Substitutions in a nanobody against a carrier domain-containing protein

The target was a carrier domain-containing protein from Actinomycetes.

Target sequence: MTLFDEVFRVLVAMLDEDVADRRDELSASTPLQSLGMDSMKYINLLLSLEDIIGKELDEVAEHIDLAEITTVGDLVALVERLRAL

Starting nanobody, numbered sequentially rather than by an antibody scheme: EVQLVESGGGLVQAGGSLRLSCAASGFTVSSVRMGWYRQAPGKQRVVVASINRGGSTEYANSVKGRFTISRDNAKNTVYLQMNSLKPEDTAVYYCARFDSVNGRLIFSWGQGTQVTVSS

The predicted pose of the binder on its target:
């Protein structure tokens, strides 16, 4: 199972059921905002990824540039970078 | 030094109400997004309410209509009014600061206050 698959599973689990039912239409290029992600869901997504990252969000928050994280692929790349810290 | 100090937790019967307070120092609560998150035993941390710099609020679906986040800028304090409490609301509640400086995330929280809702 790839890192993409792990992150994707966490993301889909947080989506509204109608969006999650269409998961086969999602890809690395999918904009996160198109998935109904408001600012609070985004924060909760980052919190849910702590186990995959292996670090608490507050330990790595200064390394997160929200302007760079616009697609599913950007999210996966972020997780990969934070794991390596 | 940034500090967030939560208070107002306790034991309450289902259907009851509590008001949590978060006294902040080292920054101005109106200059950043503030929120409350909770963690129940064996569960992940979840943000349940937030208030942005302009005063707009957001809530998790599980608490909408029951919880209200607010702030008092003169006291540099954020509140969470919790009404119609349910046993599933039992958790440690943390006040949190969420901020973005030059695109970089800042996330800090306090020590938490326990809320226990008995049936």
């Amino acid at each position: 199972m790839t890192l993409f698959d792990e992150v994707f599973r966490v993301l889909v689990a947080m989506l509204d059921e109608d969006v999650a039912d269409r998961r086969d239409e999602l890809s690395a290029s999918t904009p996160l905002q198109s998935l109904g992600m408001d600012s609070m869901k985004y924060i909760n997504l980052l919190l849910s990824l702590e186990d995959i990252i292996g670090k608490e969000l507050d330990e790595v928050a200064e390394h997160i540039d929200l302007a760079e994280i616009t697609t599913v692929g950007d999210l996966v790349a972020l997780v990969e970078r934070l794991r390596a810290l | 030094e940034v500090q967030l100090v939560e208070s107002g937790g306790g034991l309450v019967q289902a259907g009851g109400s509590l008001r949590l307070s978060c006294a902040a120092s080292g920054f101005t609560v109106s200059s950043v997004r503030m929120g409350w998150y909770r963690q129940a035993p064996g569960k992940q941390r979840v943000v349940v309410a937030s208030i942005n710099r302009g005063g707009s609020t957001e809530y998790a679906n599980s608490v909408k209509g029951r919880f209200t986040i607010s702030r008092d800028n003169a006291k540099n304090t954020v509140y969470l009014q919790m009404n119609s409490l349910k046993p599933e609301d039992t958790a440690v509640y943390y006040c949190a600061r969420f901020d973005s400086v030059n695109g970089r995330l800042i996330f800090s929280w306090g020590q938490g206050t326990q809320v226990t809702v008995s049936s």

Nothing was measured in a laboratory: the structures were predicted, and each outcome was a computer model's judgment of the interface.

The first mutant changed the binder's Arg33 to Asp in CDR1 and Glu58 to Leu in CDR2, and was predicted to bind about as well as the start. Arg33 had only grazed the target, whereas Asp33 hydrogen-bonded to target Ser39 and rested against Met40. Leu58 removed a likely repulsion from target Asp38, but also a hydrogen bond to the Met40 backbone. The binder shifted, and its Arg45 lost a salt bridge to target Glu50. Gains and losses may have cancelled, and the start remained the running best.

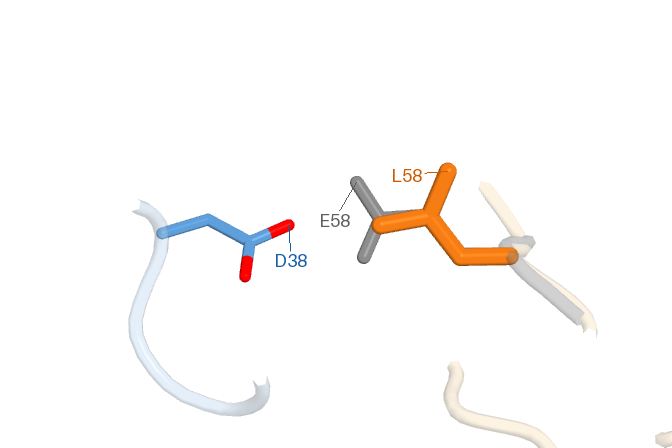
Glu58 to Leu beside target Asp38, with the old binder laid onto the new pose, the old side chain gray, the new one orange and the target blue. Dashes in these pictures mark polar contacts in a single prediction; some don't hold up in repeat predictions, and the text doesn't count them.

In CDR3, Gly103 to Tyr and Arg104 to Tyr together gave a mutant predicted to bind better. Gly103 had made a backbone hydrogen bond with target Leu66, and Arg104 had engaged target Glu62. In a shifted pose, Tyr103 lay against target Ser39 and Ile43, while Tyr104 met target Leu46, Ala61, Ile64 and Leu66 and hydrogen-bonded to the Ala61 backbone. Aromatic rings plausibly suited this largely nonpolar surface. Both substitutions were carried forward.

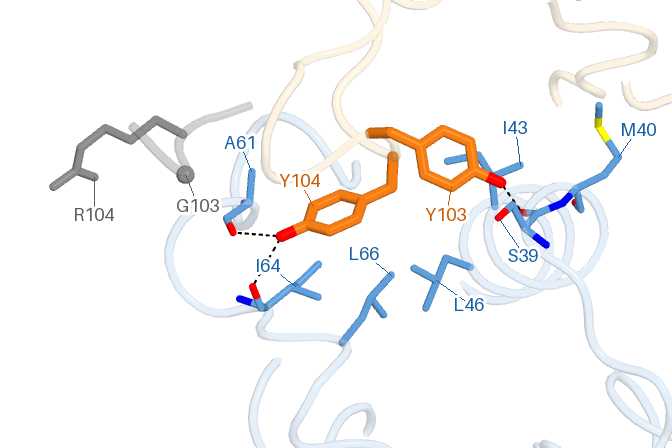
Gly103 to Tyr and Arg104 to Tyr among target Ser39, Ile43, Leu46, Ala61, Ile64 and Leu66.

Changing Tyr103 to Thr was predicted to make the nanobody bind better. Threonine gave up the ring's contacts with target Ser39 and Ile43 and made no lasting ones of its own. Its neighbor Tyr104, however, left target Ile64 and gained Ser39 and Tyr42, while binder Phe107 reached target Asp58. The smaller residue may have given the adjacent ring room to settle against that helix. This mutant became the running best.

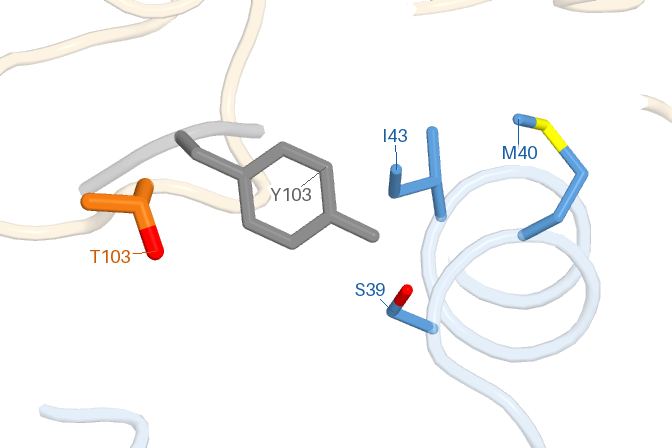
Tyr103 to Thr near target Ser39, Met40 and Ile43.

A mutant combining Phe98 to Ile with Leu105 to Met, both in CDR3, was predicted to bind worse. Ile98 still touched target Ile43. Met105 kept leucine's contacts with target Leu57, Ala61 and Ile64 and added Leu46 and Leu66. Yet the pose moved, and binder Asn102 lost its hydrogen bond to the backbone of target Ile64. Wider contact did not guarantee a better fit, and neither substitution was kept.

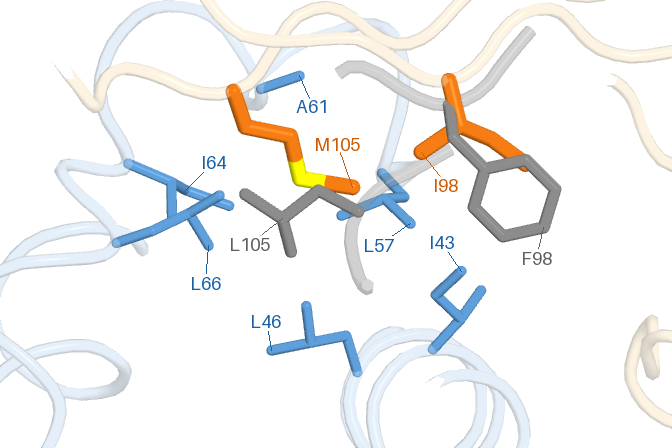
Phe98 to Ile and Leu105 to Met with target Ile43, Leu46, Leu57, Ala61, Ile64 and Leu66.

With Tyr104 to Glu and Ile106 to Val in CDR3, the nanobody was predicted to bind far worse. In the running best, Tyr104 covered target Ser39, Tyr42, Ile43 and Leu66, and Ile106 leaned on target Leu47. The mutant could not be placed reliably, so its contacts were unknown. Burying a charge on a nonpolar patch is costly and may have contributed, though the shorter valine could also have mattered. The pair was discarded.

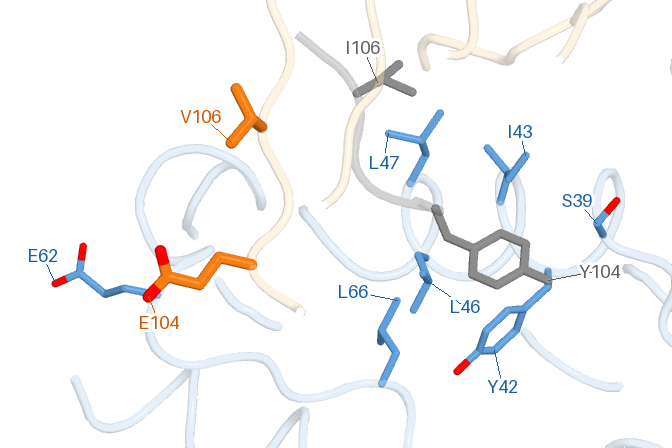
Tyr104 to Glu and Ile106 to Val laid onto the earlier pose, near target Ser39, Tyr42, Ile43, Leu47 and Leu66.

Next came Phe98 to Met and Phe107 to Lys in CDR3, a pair predicted to bind much worse. Met98 only brushed target Ile43, where the ring had packed, and Lys107 lost phenylalanine's contact with target Asp58. Lysine might seem a natural partner for aspartate, but no stable salt bridge appeared. Both phenylalanines stayed.

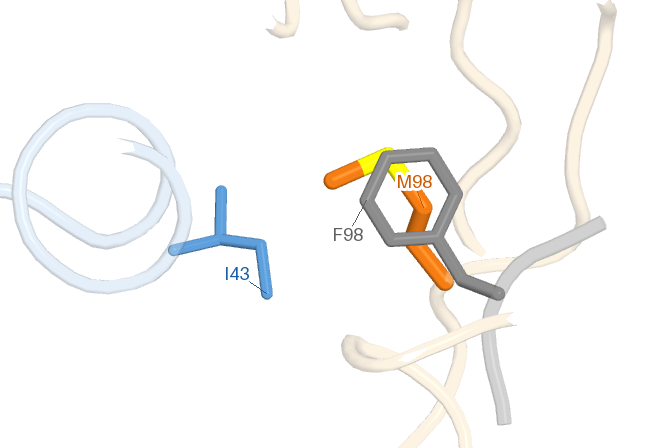
Phe98 to Met beside target Ile43.

Phe98 to Tyr, made alone, was predicted to bind far worse and was dropped. Phenylalanine had sat against target Ile43, but the mutant had no trustworthy pose. Since tyrosine adds only a hydroxyl, the site may have lacked the room or a hydrogen-bonding partner for that group.

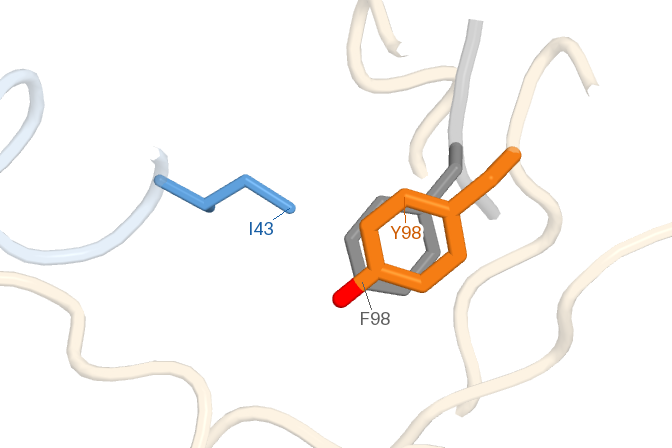
Phe98 to Tyr with target Ile43.

The Phe98 to Trp mutant was predicted to bind worse. The larger ring retained the contact with target Ile43, but the binder moved: Asn102 lost its hydrogen bond to target Ile64, and Tyr104 came off target Ser39 and Tyr42. The extra bulk probably disturbed the seating of the loop, and Phe98 was retained.

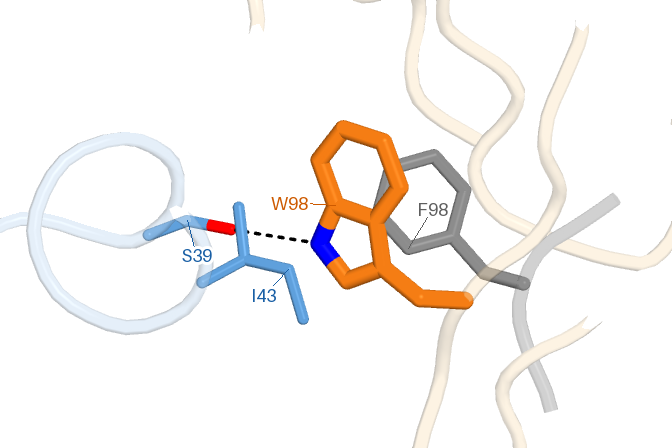
Phe98 to Trp near target Ser39 and Ile43.

Ser50 to Phe in CDR2, together with Asn102 to Tyr in CDR3, produced a mutant predicted to bind far worse. Ser50 had scarcely reached target Met40, and Asn102 had hydrogen-bonded to the backbone of target Ile64. No reliable pose emerged for the mutant. Crowding by either ring or loss of the asparagine's bond could have been responsible, and the running best stood.

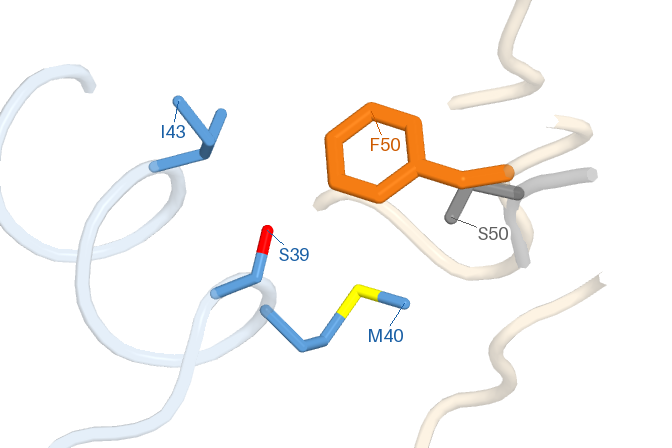
Ser50 to Phe near target Ser39, Met40 and Ile43.

Changing Tyr104 to Arg restored the starting residue, and the result was predicted to bind much worse. In an altered pose, arginine lay against target Asp65 instead of the patch formed by Ser39, Tyr42, Ile43 and Leu66. Binder Ile106 also lost target Leu47. This single substitution suggested that a charged tip was poorly suited to the patch, and it was not kept.

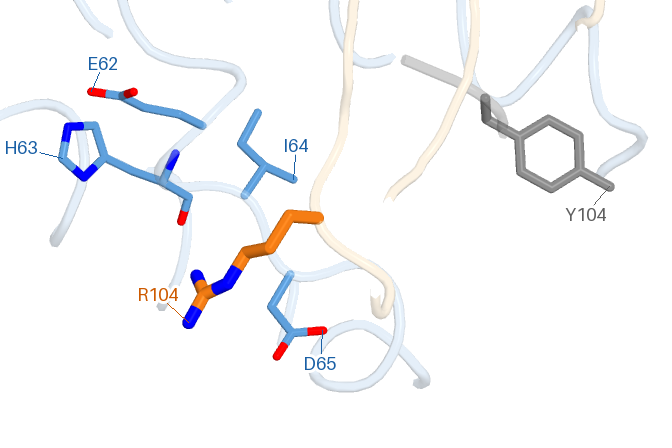
Tyr104 to Arg with target Glu62, His63, Ile64 and Asp65.

When Phe98 to Leu was paired with Asn102 to Asp, predicted binding was far worse. Leu98 still met target Ile43, but Asp102 had no persistent contact, and Tyr104 left target Ser39 and Tyr42 as the pose changed. Asparagine's amide can donate a hydrogen bond to a backbone carbonyl and aspartate's carboxylate cannot, which may explain the lost bond to target Ile64. The two effects could not be separated, and both substitutions were dropped.

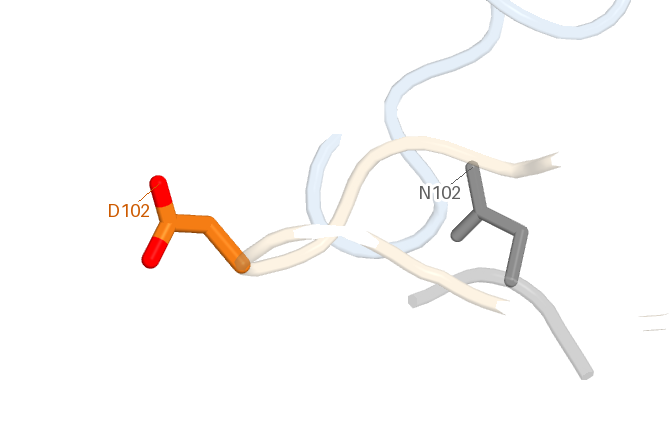
Asn102 to Asp, with no target residue close enough to be drawn.

The Tyr104 to Gly mutant was predicted to bind far worse. With no side chain to cover the patch around target Tyr42 and Ile43, glycine merely skimmed target Ala61 and Ile64. The binder shifted, Leu105 lost target Leu57, and Ile106 lost target Leu47. A substantial side chain at 104 appeared to help hold its neighbors in place, so the running best was unchanged.

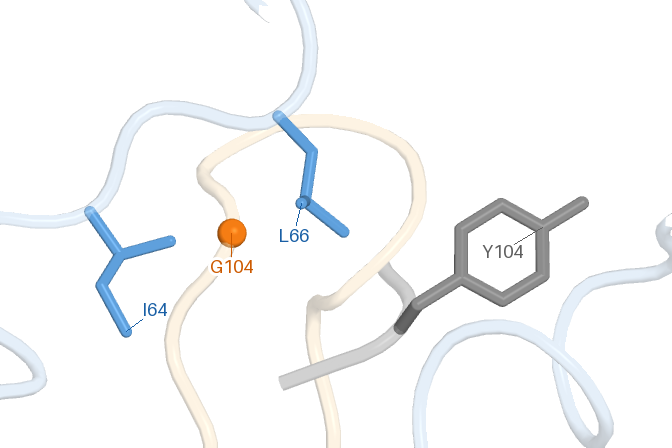
Tyr104 to Gly near target Ile64 and Leu66.

Tried on its own, the CDR2 substitution Glu58 to Leu was predicted to bind much worse and was rejected. It traded a hydrogen bond to target Ser39 for packing against Met40. The pose moved, separating Tyr104 from target Ser39 and breaking the bond from Asn102 to target Ile64. The same substitution had been part of a neutral pair in the starting design, so its effect probably depended on the surrounding residues and the pose.

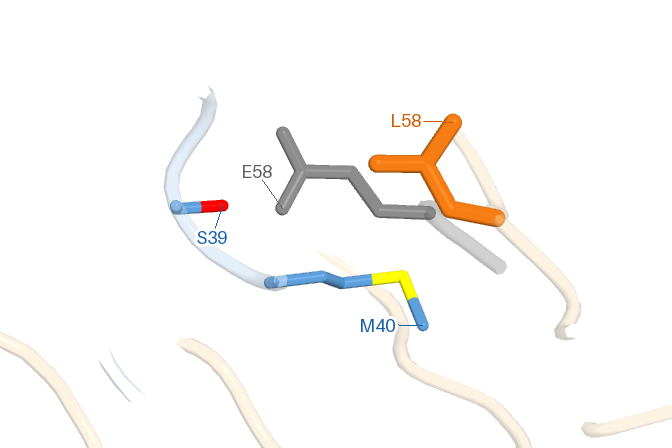
Glu58 to Leu beside target Ser39 and Met40.

A mutant carrying Ser50 to Val in CDR2 and Tyr104 to Met in CDR3 was predicted to bind far better. Valine packed against target Met40, which serine had hardly reached, and methionine kept the contacts with target Ser39, Tyr42 and Ile43. Binder Asn102 gained a hydrogen bond to the backbone of target Leu66, although binder Gln44 and Glu58 lost theirs to target Ser48 and Ser39. A compact nonpolar group at 50 and a flexible one at 104 may have allowed a closer fit, but neither could be credited alone. This became the running best.

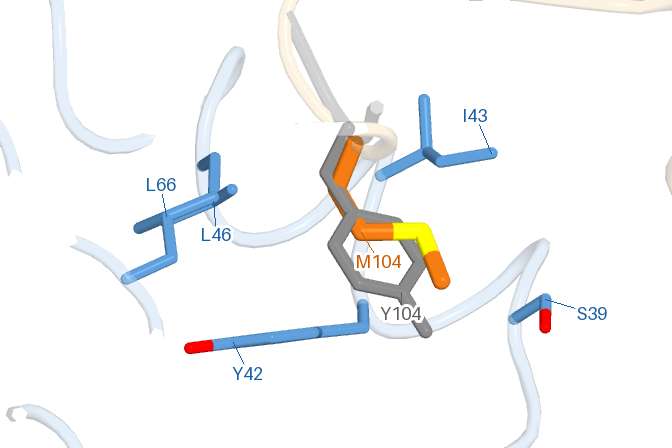
Tyr104 to Met among target Ser39, Tyr42, Ile43, Leu46 and Leu66.

Val50 to Ser combined with Asn102 to Gly was predicted to bind far worse. Serine again made only glancing contact with target Met40, and glycine lost the packing and hydrogen bonds that asparagine had made with target Ile64 and Leu66. Binder Met104 also slipped off target Ser39 and Ile43. Either substitution could have loosened the interface, and neither was carried forward.

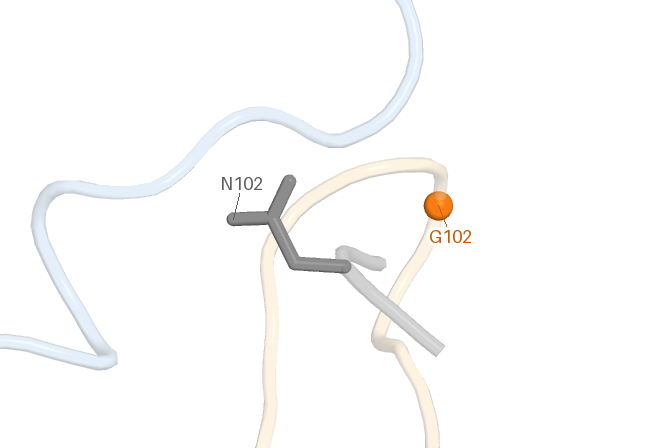
Asn102 to Gly, with no target residue near enough to be shown.

After Asn102 to Gln and Phe107 to Tyr, the nanobody was predicted to bind much worse. Glutamine carries the same amide on a longer arm, yet it only grazed target Ile64, Asp65 and Leu66, without the backbone hydrogen bonds. Tyr107 lost phenylalanine's packing against target Asp58 and Ala61. These chemically modest changes suggested strict geometry at one or both sites, and they were set aside.

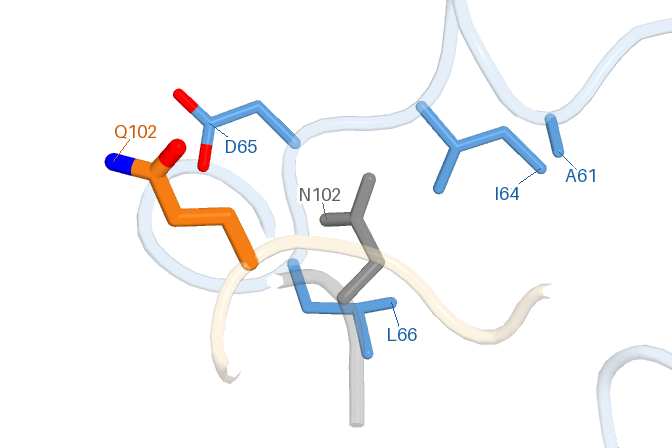
Asn102 to Gln near target Ala61, Ile64, Asp65 and Leu66.

Val50 to Tyr gave a mutant predicted to bind far worse. Tyrosine still touched target Met40, but binder Asn102 lost its hold on target Ile64, and framework Arg45 came away from target Leu47. The ring was probably too large for a space that valine filled, with effects felt across the interface. Val50 stayed.

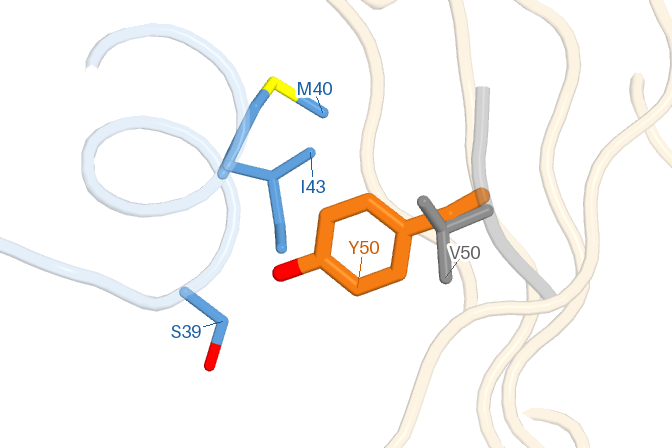
Val50 to Tyr with target Ser39, Met40 and Ile43.

With Phe107 to Lys as its only substitution, the nanobody was predicted to bind far worse. The ring had rested on target Asp58 and Ala61, whereas lysine made just marginal contact with Asp58, and the bond from Asn102 to target Ile64 disappeared. As in the earlier mutants at 107, the site seemed to prefer a plain nonpolar ring despite the nearby acid. Lysine was not kept.

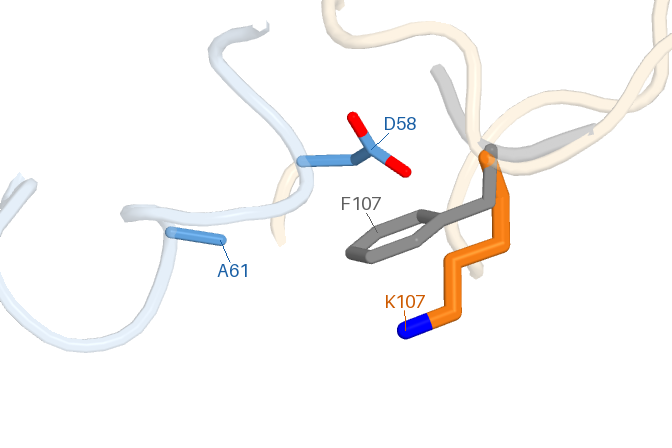
Phe107 to Lys beside target Asp58 and Ala61.

The best design overall differed from the start by Ser50 to Val, Gly103 to Thr and Arg104 to Met. It was predicted to bind far better than the starting nanobody, and its interface was modelled with confidence.

Final sequence: EVQLVESGGGLVQAGGSLRLSCAASGFTVSSVRMGWYRQAPGKQRVVVAVINRGGSTEYANSVKGRFTISRDNAKNTVYLQMNSLKPEDTAVYYCARFDSVNTMLIFSWGQGTQVTVSS

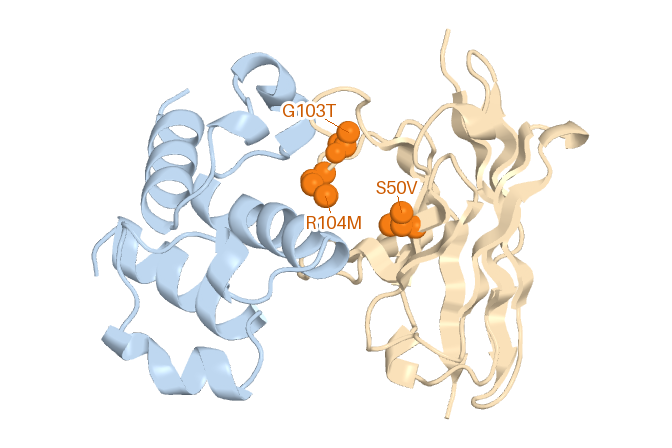
The whole final complex, with the target pale blue, the binder pale orange and the side chains that differ from the start as orange spheres.

The predictions favored a binder that covered the target's helices with well-sized nonpolar side chains, mostly from CDR3. Phe98 sat on target Ile43, and Met104 on target Ser39, Tyr42 and Ile43. Leu105 lay among target Leu57, Ala61, Ile64 and Leu66, Ile106 on target Leu47, and Phe107 on target Asp58 and Ala61. In CDR2, compact Val50 met target Met40. Polar anchors completed the fit: Asn102 bonded to the backbone of target Ile64 and Leu66, and framework Arg45 formed salt bridges with target Glu50 and Glu56. Arg45 was never varied, nor were its interface neighbors Gln44 and Val47, so their preferences remained untested.

At binder position 103, the predictions preferred threonine to tyrosine, even though it made no lasting contact. They argued against charge or glycine at 104, an aromatic ring at 50, lysine at 107 and every tested replacement of Phe98. All mutants that replaced Asn102 also fared badly, though each carried a second substitution. Above all, the predictions favored keeping CDR3 seated, since new contacts often failed to compensate when Asn102 lost its grip on the target's backbone.